# Point mutations in a minibinder against pyrophosphatase PpaX

The target is pyrophosphatase PpaX from Pseudoalteromonas.

Target sequence: MEHIKGVIFDLDSTLVTCSLCFKTMRKEIGCPLDQDILQFVDALDEPKQSWANHTIKRLELDDAHSAKWIEGAEHFVQYLINKNYPTAIITRNSVEASSIKIANNQIPIETVITREDAPAKPDPTALLMLAEKWNIAPANLLYIGDYLHDINIAKNAGVESALFCEFETPDYAHQADYVFESYAELQARFA

Starting binder sequence: SERVRQMDAAYNEVFEDFFADLAELMRRAEEEGMSREDYRAAFQVIFDDFDAQFDAVPEEFGVFQ

Backbone model:
Amino acid sequence: MEHIKGVIFDLDSTLVTCSLCFKTMRKEIGCPLDQDILQFVDALDEPKQSWANHTIKRLELDDAHSAKWIEGAEHFVQYLINKNYPTAIITRNSVEASSIKIANNQIPIETVITREDAPAKPDPTALLMLAEKWNIAPANLLYIGDYLHDINIAKNAGVESALFCEFETPDYAHQADYVFESYAELQARFA
Amino acid sequence: SERVRQMDAAYNEVFEDFFADLAELMRRAEEEGMSREDYRAAFQVIFDDFDAQFDAVPEEFGVFQ
Repeated sequence: MEHIKGVIFDLDSTLVTCSLCFKTMRKEIGCPLDQDILQFVDALDEPKQSWANHTIKRLELDDAHSAKWIEGAEHFVQYLINKNYPTAIITRNSVEASSIKIANNQIPIETVITREDAPAKPDPTALLMLAEKWNIAPANLLYIGDYLHDINIAKNAGVESALFCEFETPDYAHQADYVFESYAELQARFA
Repeated sequence: SERVRQMDAAYNEVFEDFFADLAELMRRAEEEGMSREDYRAAFQVIFDDFDAQFDAVPEEFGVFQ
């Protein structure tokens, strides 16, 4: 990892736990497992439609409330900061949900690009903005995430990817430049 | 309808109150250097109040009548 000069993280299922999923949303609003949530909500009669829309917002805040550091992630982030690596978060969370997750866990990363700040992954804009901000070539950046979109945003930006596979190794894992199962494993590659 | 507008306003007030309380907690935490444990305990109080206010809205407007 000698060529890596800056490190960027996804937030959910990479730095902190995530409890929110489409199955949970469907259950809470009464949406069948085989229906699109947005179409289901659009078809509801009032006042249930208004209730469903606000309930989805509540569920995002419930997730933000419960999010906690993934094992080893805090230690690795502190290691990078102590070594003076530029660090950032790119997340599909809102600014509000991101702020809650960061404050509750005292995440020491100052640069956060939220849903409001850039086009969603896999659009490379957020990564290219960070490369320019840091004056670091994309090839010297590492993007760390847990899902296919994280690999694709890195590829689209010319940034190297590391895929976190805590529990299962998905079929697409071979598309990442690195795969790791624990942050201790990843940190050893920096040594 | 007017009922839906009033219900949306009630929800928006619940969210606005929550974020106002959160902004104040964040300000205090920065000024006083709160431990993670103390911050989380204070946040939990704010969040429990938010949950209670949120759950009261569907009851008030008879959503599940």

Every structure and outcome here is a computed view of the interface, not a lab measurement.

## F47H

Once F47H is introduced, the predicted interaction with the target weakens sharply compared with the starting design, our initial reference. In the binder's second helix, F47 lies against target L61, D62 and H65. Histidine stays against H65 and forms a hydrogen bond to D62, but loses L61. A new hydrogen bond can look attractive, yet polar groups must shed water to form one, and here it probably fails to repay the lost hydrophobic packing. F47 stays.

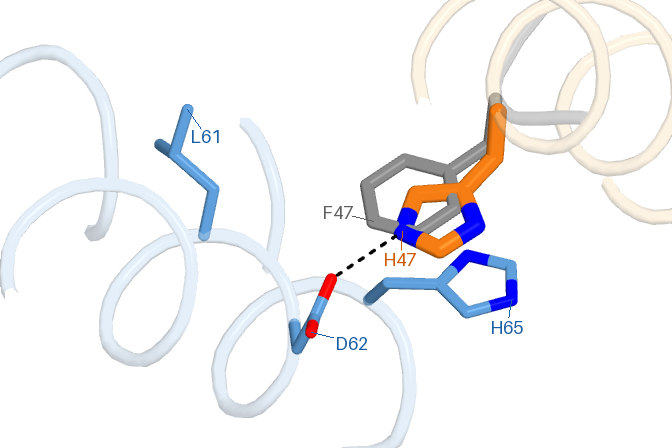
F47H beside target L61, D62 and H65, with the old side chain in gray, the new one in orange and target residues in blue. Each close-up shows one of several predicted models, with close polar atoms joined by dashes; the text follows the consensus of the predictions, so the two can differ.

## F64Y

The F64Y variant, set against the reference, is predicted to be a much weaker binder. F64 sits in the binder's C-terminal loop and touches target K48 and W51, whereas tyrosine keeps only W51. Elsewhere, binder V63, M7 and R36 lose their packing against target K48, S50 and Q106, respectively, although binder M26 gains target A103. The added hydroxyl seems to be poorly accommodated, with effects that spread beyond the loop. The mutation is dropped.

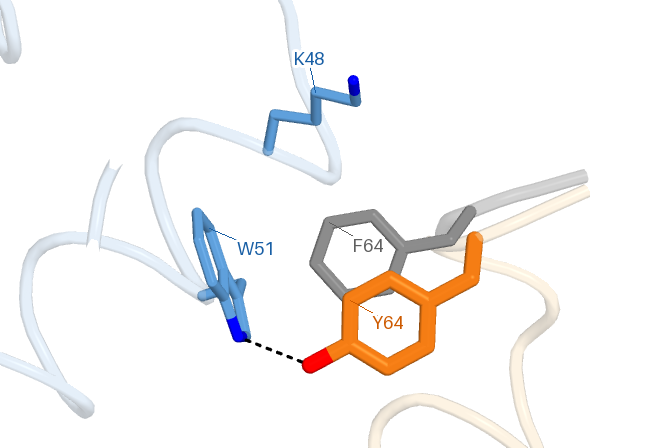
F64Y with target K48 and W51.

## F19I

F19I falls far below the reference in predicted binding. The original ring, on the binder's first helix, rests against target L61 and E96. With isoleucine, the binder cannot be placed reliably on the target, so there are no new contacts to interpret. Both residues are hydrophobic, which suggests that this site needs the reach or flat shape of the ring as well as its greasiness. F19 is retained.

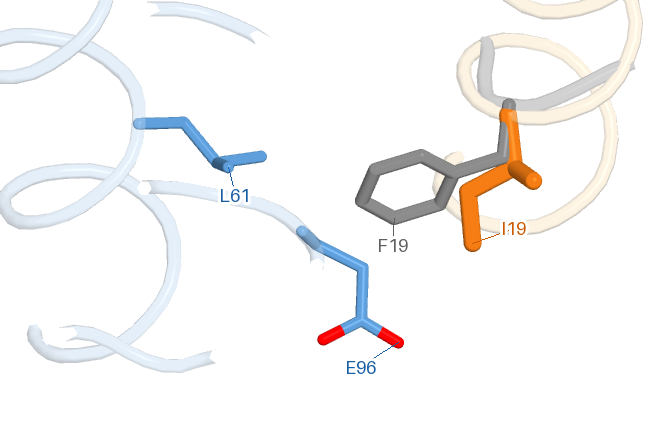
F19I laid onto the reference pose, with target L61 and E96.

## F50A

With F50A introduced, the binder's modelled affinity falls steeply. F50 projects from the second helix onto target R58 and L61, and the alanine variant yields no trustworthy bound arrangement. A phenyl ring can cover both a leucine and the aliphatic stem of an arginine, while a methyl group probably leaves that surface uncovered. The reference keeps F50.

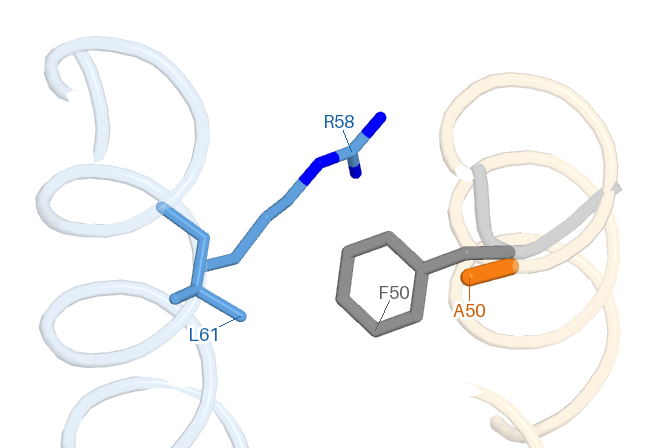
F50A superimposed on the reference pose, next to target R58 and L61.

## R36E

Once R36E is in place, the computed interaction weakens. R36, on the binder's second helix, forms a salt bridge with target E74, hydrogen bonds to the backbone of N105 and leans on Q106. Glutamate only grazes target N104 and Q106, and the backbone hydrogen bond from binder M34 to target Q106 also disappears. A shorter, negative side chain seems a poor fit for a site that offers a carboxylate and hydrogen bond acceptors. R36 remains.

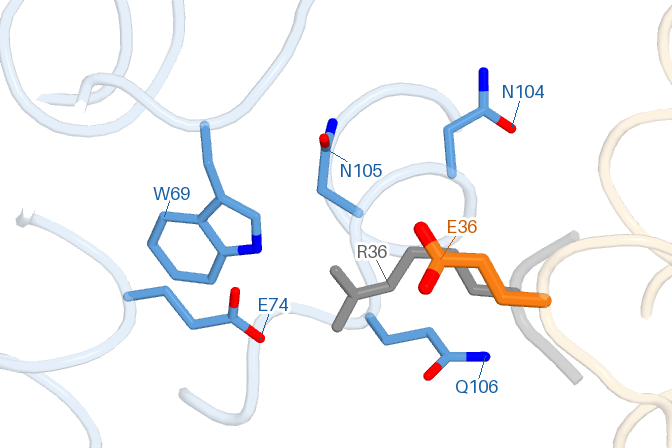
R36E among target W69, E74, N104, N105 and Q106.

## Y11S

Compared with the reference, the Y11S variant is expected to bind far more weakly. Y11, in the binder's first helix, nestles against the rings of target W51 and H54. With serine, the prediction does not settle on a dependable complex. Serine keeps a hydroxyl but discards the ring, so the loss of aromatic packing is the likely cause. This mutation is not carried forward.

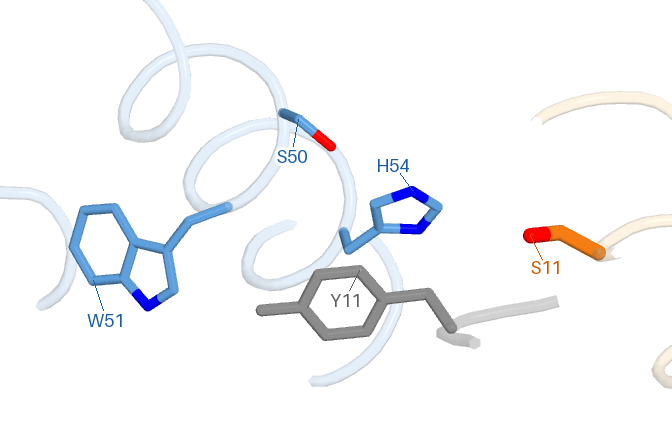
Y11S overlaid on the reference pose, with target S50, W51 and H54.

## V4L

V4L roughly matches the reference in predicted binding. Near the start of the binder's first helix, valine touches target E46, and leucine does the same. The extra carbon finds no new partner, which may be why it makes little difference. With no clear gain, V4 stays.

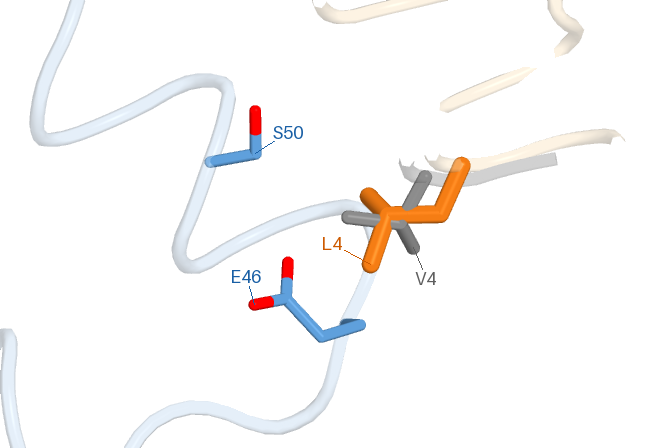
V4L near target E46 and S50.

## Y39R

With Y39R introduced, predicted affinity drops. Y39, on the binder's second helix, covers target A103 and N104, while arginine lies against Q106 instead. Further along that helix, F43 loses target H65 and I100, and F47 loses target D62. New packing appears between binder M26 and target A103 and between binder Q44 and target H65, but apparently does not compensate. The tyrosine may help seat the neighboring phenylalanines, and it is kept.

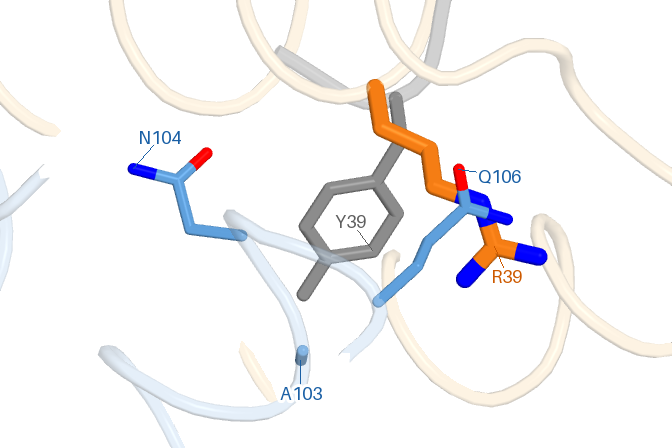
Y39R with target A103, N104 and Q106.

## M7T

Once M7T is made, the modelled interaction becomes much weaker. M7 reaches from the binder's first helix to target P47 and S50, but the threonine variant has no reliable docked position. Threonine is shorter, more polar and less favorable in a helix than methionine. Lost packing and a less stable helix could both contribute, and this variant cannot separate them. The reference is unchanged.

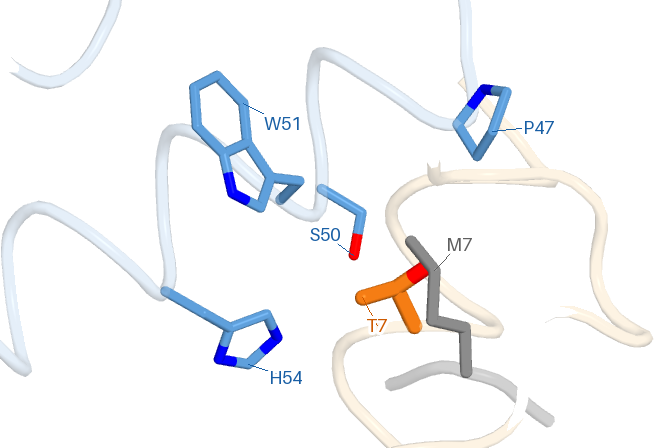
M7T placed on the reference pose, beside target P47, S50, W51 and H54.

## Y11F

The Y11F variant, set against the reference, is a stronger predicted binder. Phenylalanine keeps this first-helix position against target W51 and H54, and at the far end of the interface binder R36 gains packing against target N105. The local partners are the same, so they do not explain the gain. Together with Y11S, though, the result suggests that the ring is the useful part and the hydroxyl is a burden, perhaps because it is costly to bury. Y11F is carried forward in the new reference.

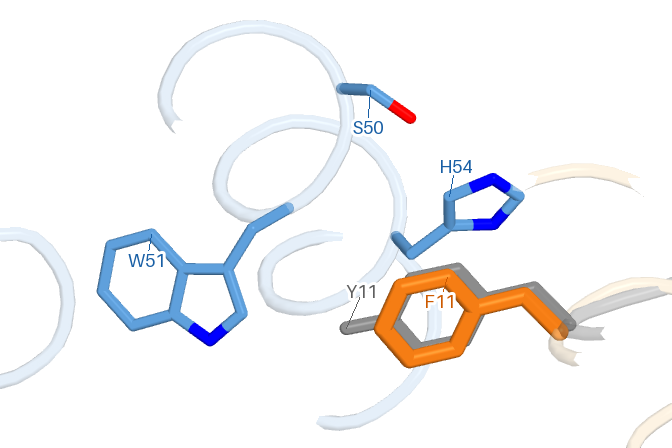
Y11F alongside target S50, W51 and H54.

## F64W

F64W underperforms the new reference in the prediction. Like tyrosine at this position in the binder's terminal loop, tryptophan holds on to target W51 but loses K48. Both replacements are larger than phenylalanine and add a polar group, so the site appears to prefer a compact, nonpolar ring that can meet both target residues. F64 stays.

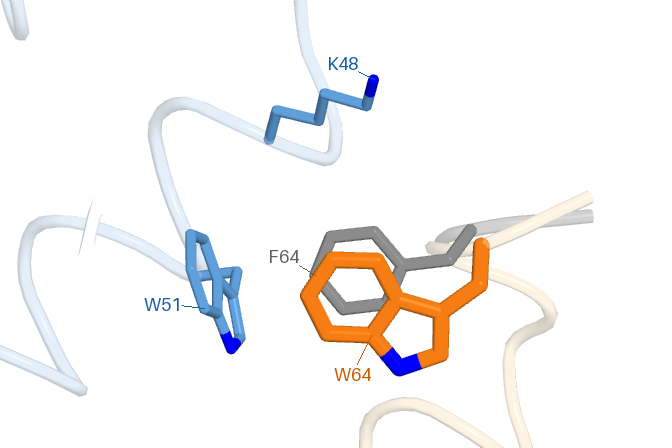
F64W next to target K48 and W51.

## R36T

With R36T introduced, computed affinity falls. In the current reference, this second-helix arginine pairs with target E74, rests against N105 and Q106, and hydrogen bonds to Q106. Threonine preserves only the hydrogen bond to Q106. Since a neutral replacement also does worse, repulsion is unlikely to be the whole story for R36E. Both variants probably miss arginine's combination of reach, packing and charge, and R36 is kept.

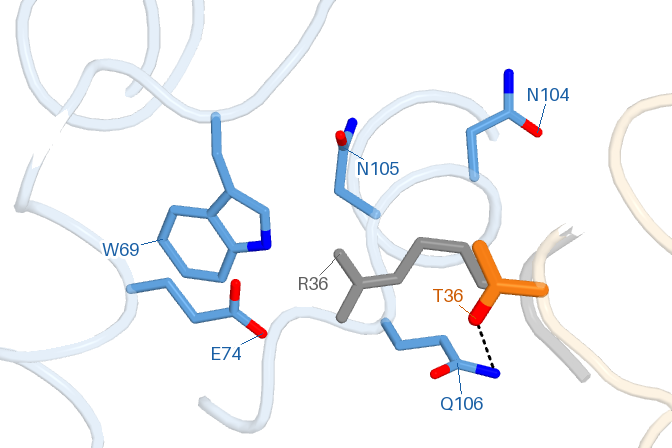
R36T with target W69, E74, N104, N105 and Q106.

## R40M

Once R40M is introduced, the predicted interaction stays about as strong as before. R40, on the binder's second helix, hydrogen bonds to target N105 and the backbone of N104, but sits near the like charge of target K68. Methionine gives up those bonds, avoids the repulsion and settles against N104, so the effects may cancel.

Elsewhere, binder F15 gains target R58 and binder F43 loses target N104. Binder R36 exchanges its salt bridge with target E74 and its packing against N105 for a hydrogen bond to the N104 backbone. The mutation is not adopted.

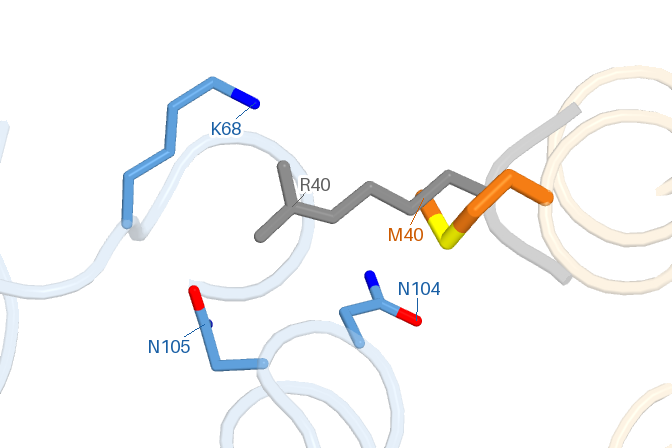
R40M beside target K68, N104 and N105.

## M26F

Set against the reference, the M26F variant is predicted to be a roughly equivalent binder. This first-helix side chain moves from target S99 to I100 and A103, and binder Y39 gains a hydrogen bond to target N104. Binder R40 is no longer close to target K68, but binder R36 loses its salt bridge with target E74 and its packing against N105. This looks like another even trade, and it suggests that losing that salt bridge is tolerable when other contacts change with it. M26 remains.

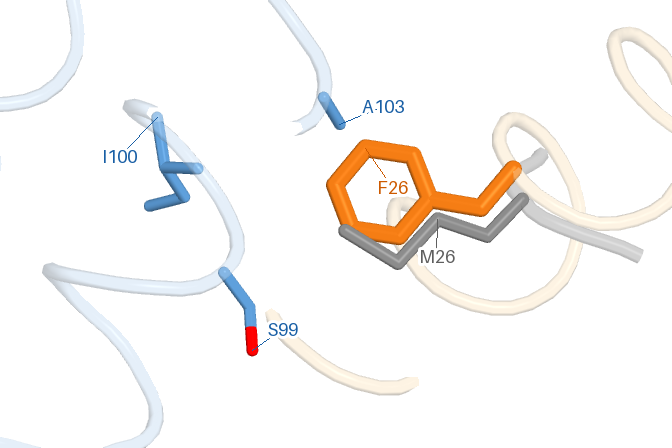
M26F with target S99, I100 and A103.

## L22V

L22V outperforms the reference in predicted binding. Leucine, on the binder's first helix, touches target I100, whereas valine has no consistent contact with the target, so direct packing does not explain the gain. On the binder's other helix, R40 gains a hydrogen bond to the backbone of target A67, lies against N104 and is no longer near K68. The smaller residue may let the helices settle more favorably, though that is only an inference. L22V is carried forward.

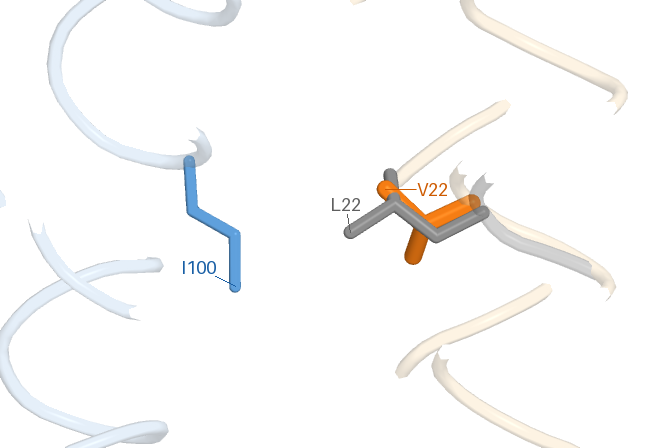
L22V near target I100.

## The final design and what the target favors

The best design overall carries Y11F and L22V. It is predicted to bind better than the starting design, and its interface is modelled with confidence.

Final binder sequence: SERVRQMDAAFNEVFEDFFADVAELMRRAEEEGMSREDYRAAFQVIFDDFDAQFDAVPEEFGVFQ

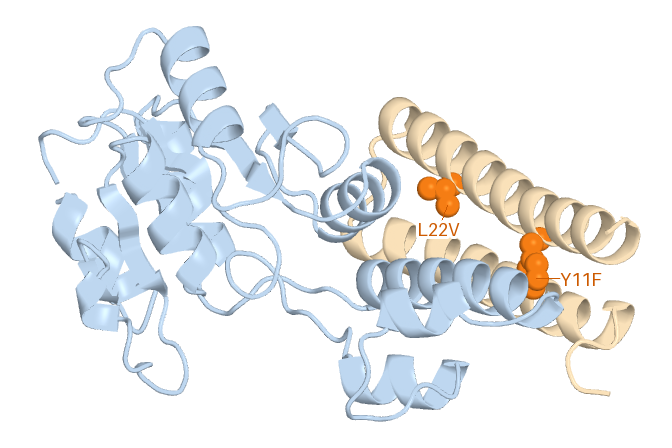
The whole final complex, with the target in pale blue, the binder in pale orange and the side chains changed by Y11F and L22V as orange spheres.

Above all, the predictions favor a broad face of nonpolar rings. Binder F15, F18, F19, F47 and F50 gather around target L61, and the replacements tried there (F19I, F47H and F50A) are all very costly. Target W51 is best served by phenylalanine at binder positions 11 and 64, among the residues tried. Nearby, target P47 and S50 favor the long, flexible M7 of the binder over threonine.

Around target residues 103 to 106, the predictions favor a long, positive side chain at binder position 36 and tyrosine over arginine at 39. Valine is preferred to leucine at binder position 22, while positions 4, 26 and 40 tolerate the hydrophobic alternatives tried. The final model also has binder D8 hydrogen bonded to target S50 and H54, and binder D51 and D55 paired with target R58, although no variant tests their value.

The changes to avoid, according to these predictions, are shrinking the central rings or making them polar, adding bulk or polar groups at binder position 64, and putting a short or acidic residue in place of binder R36.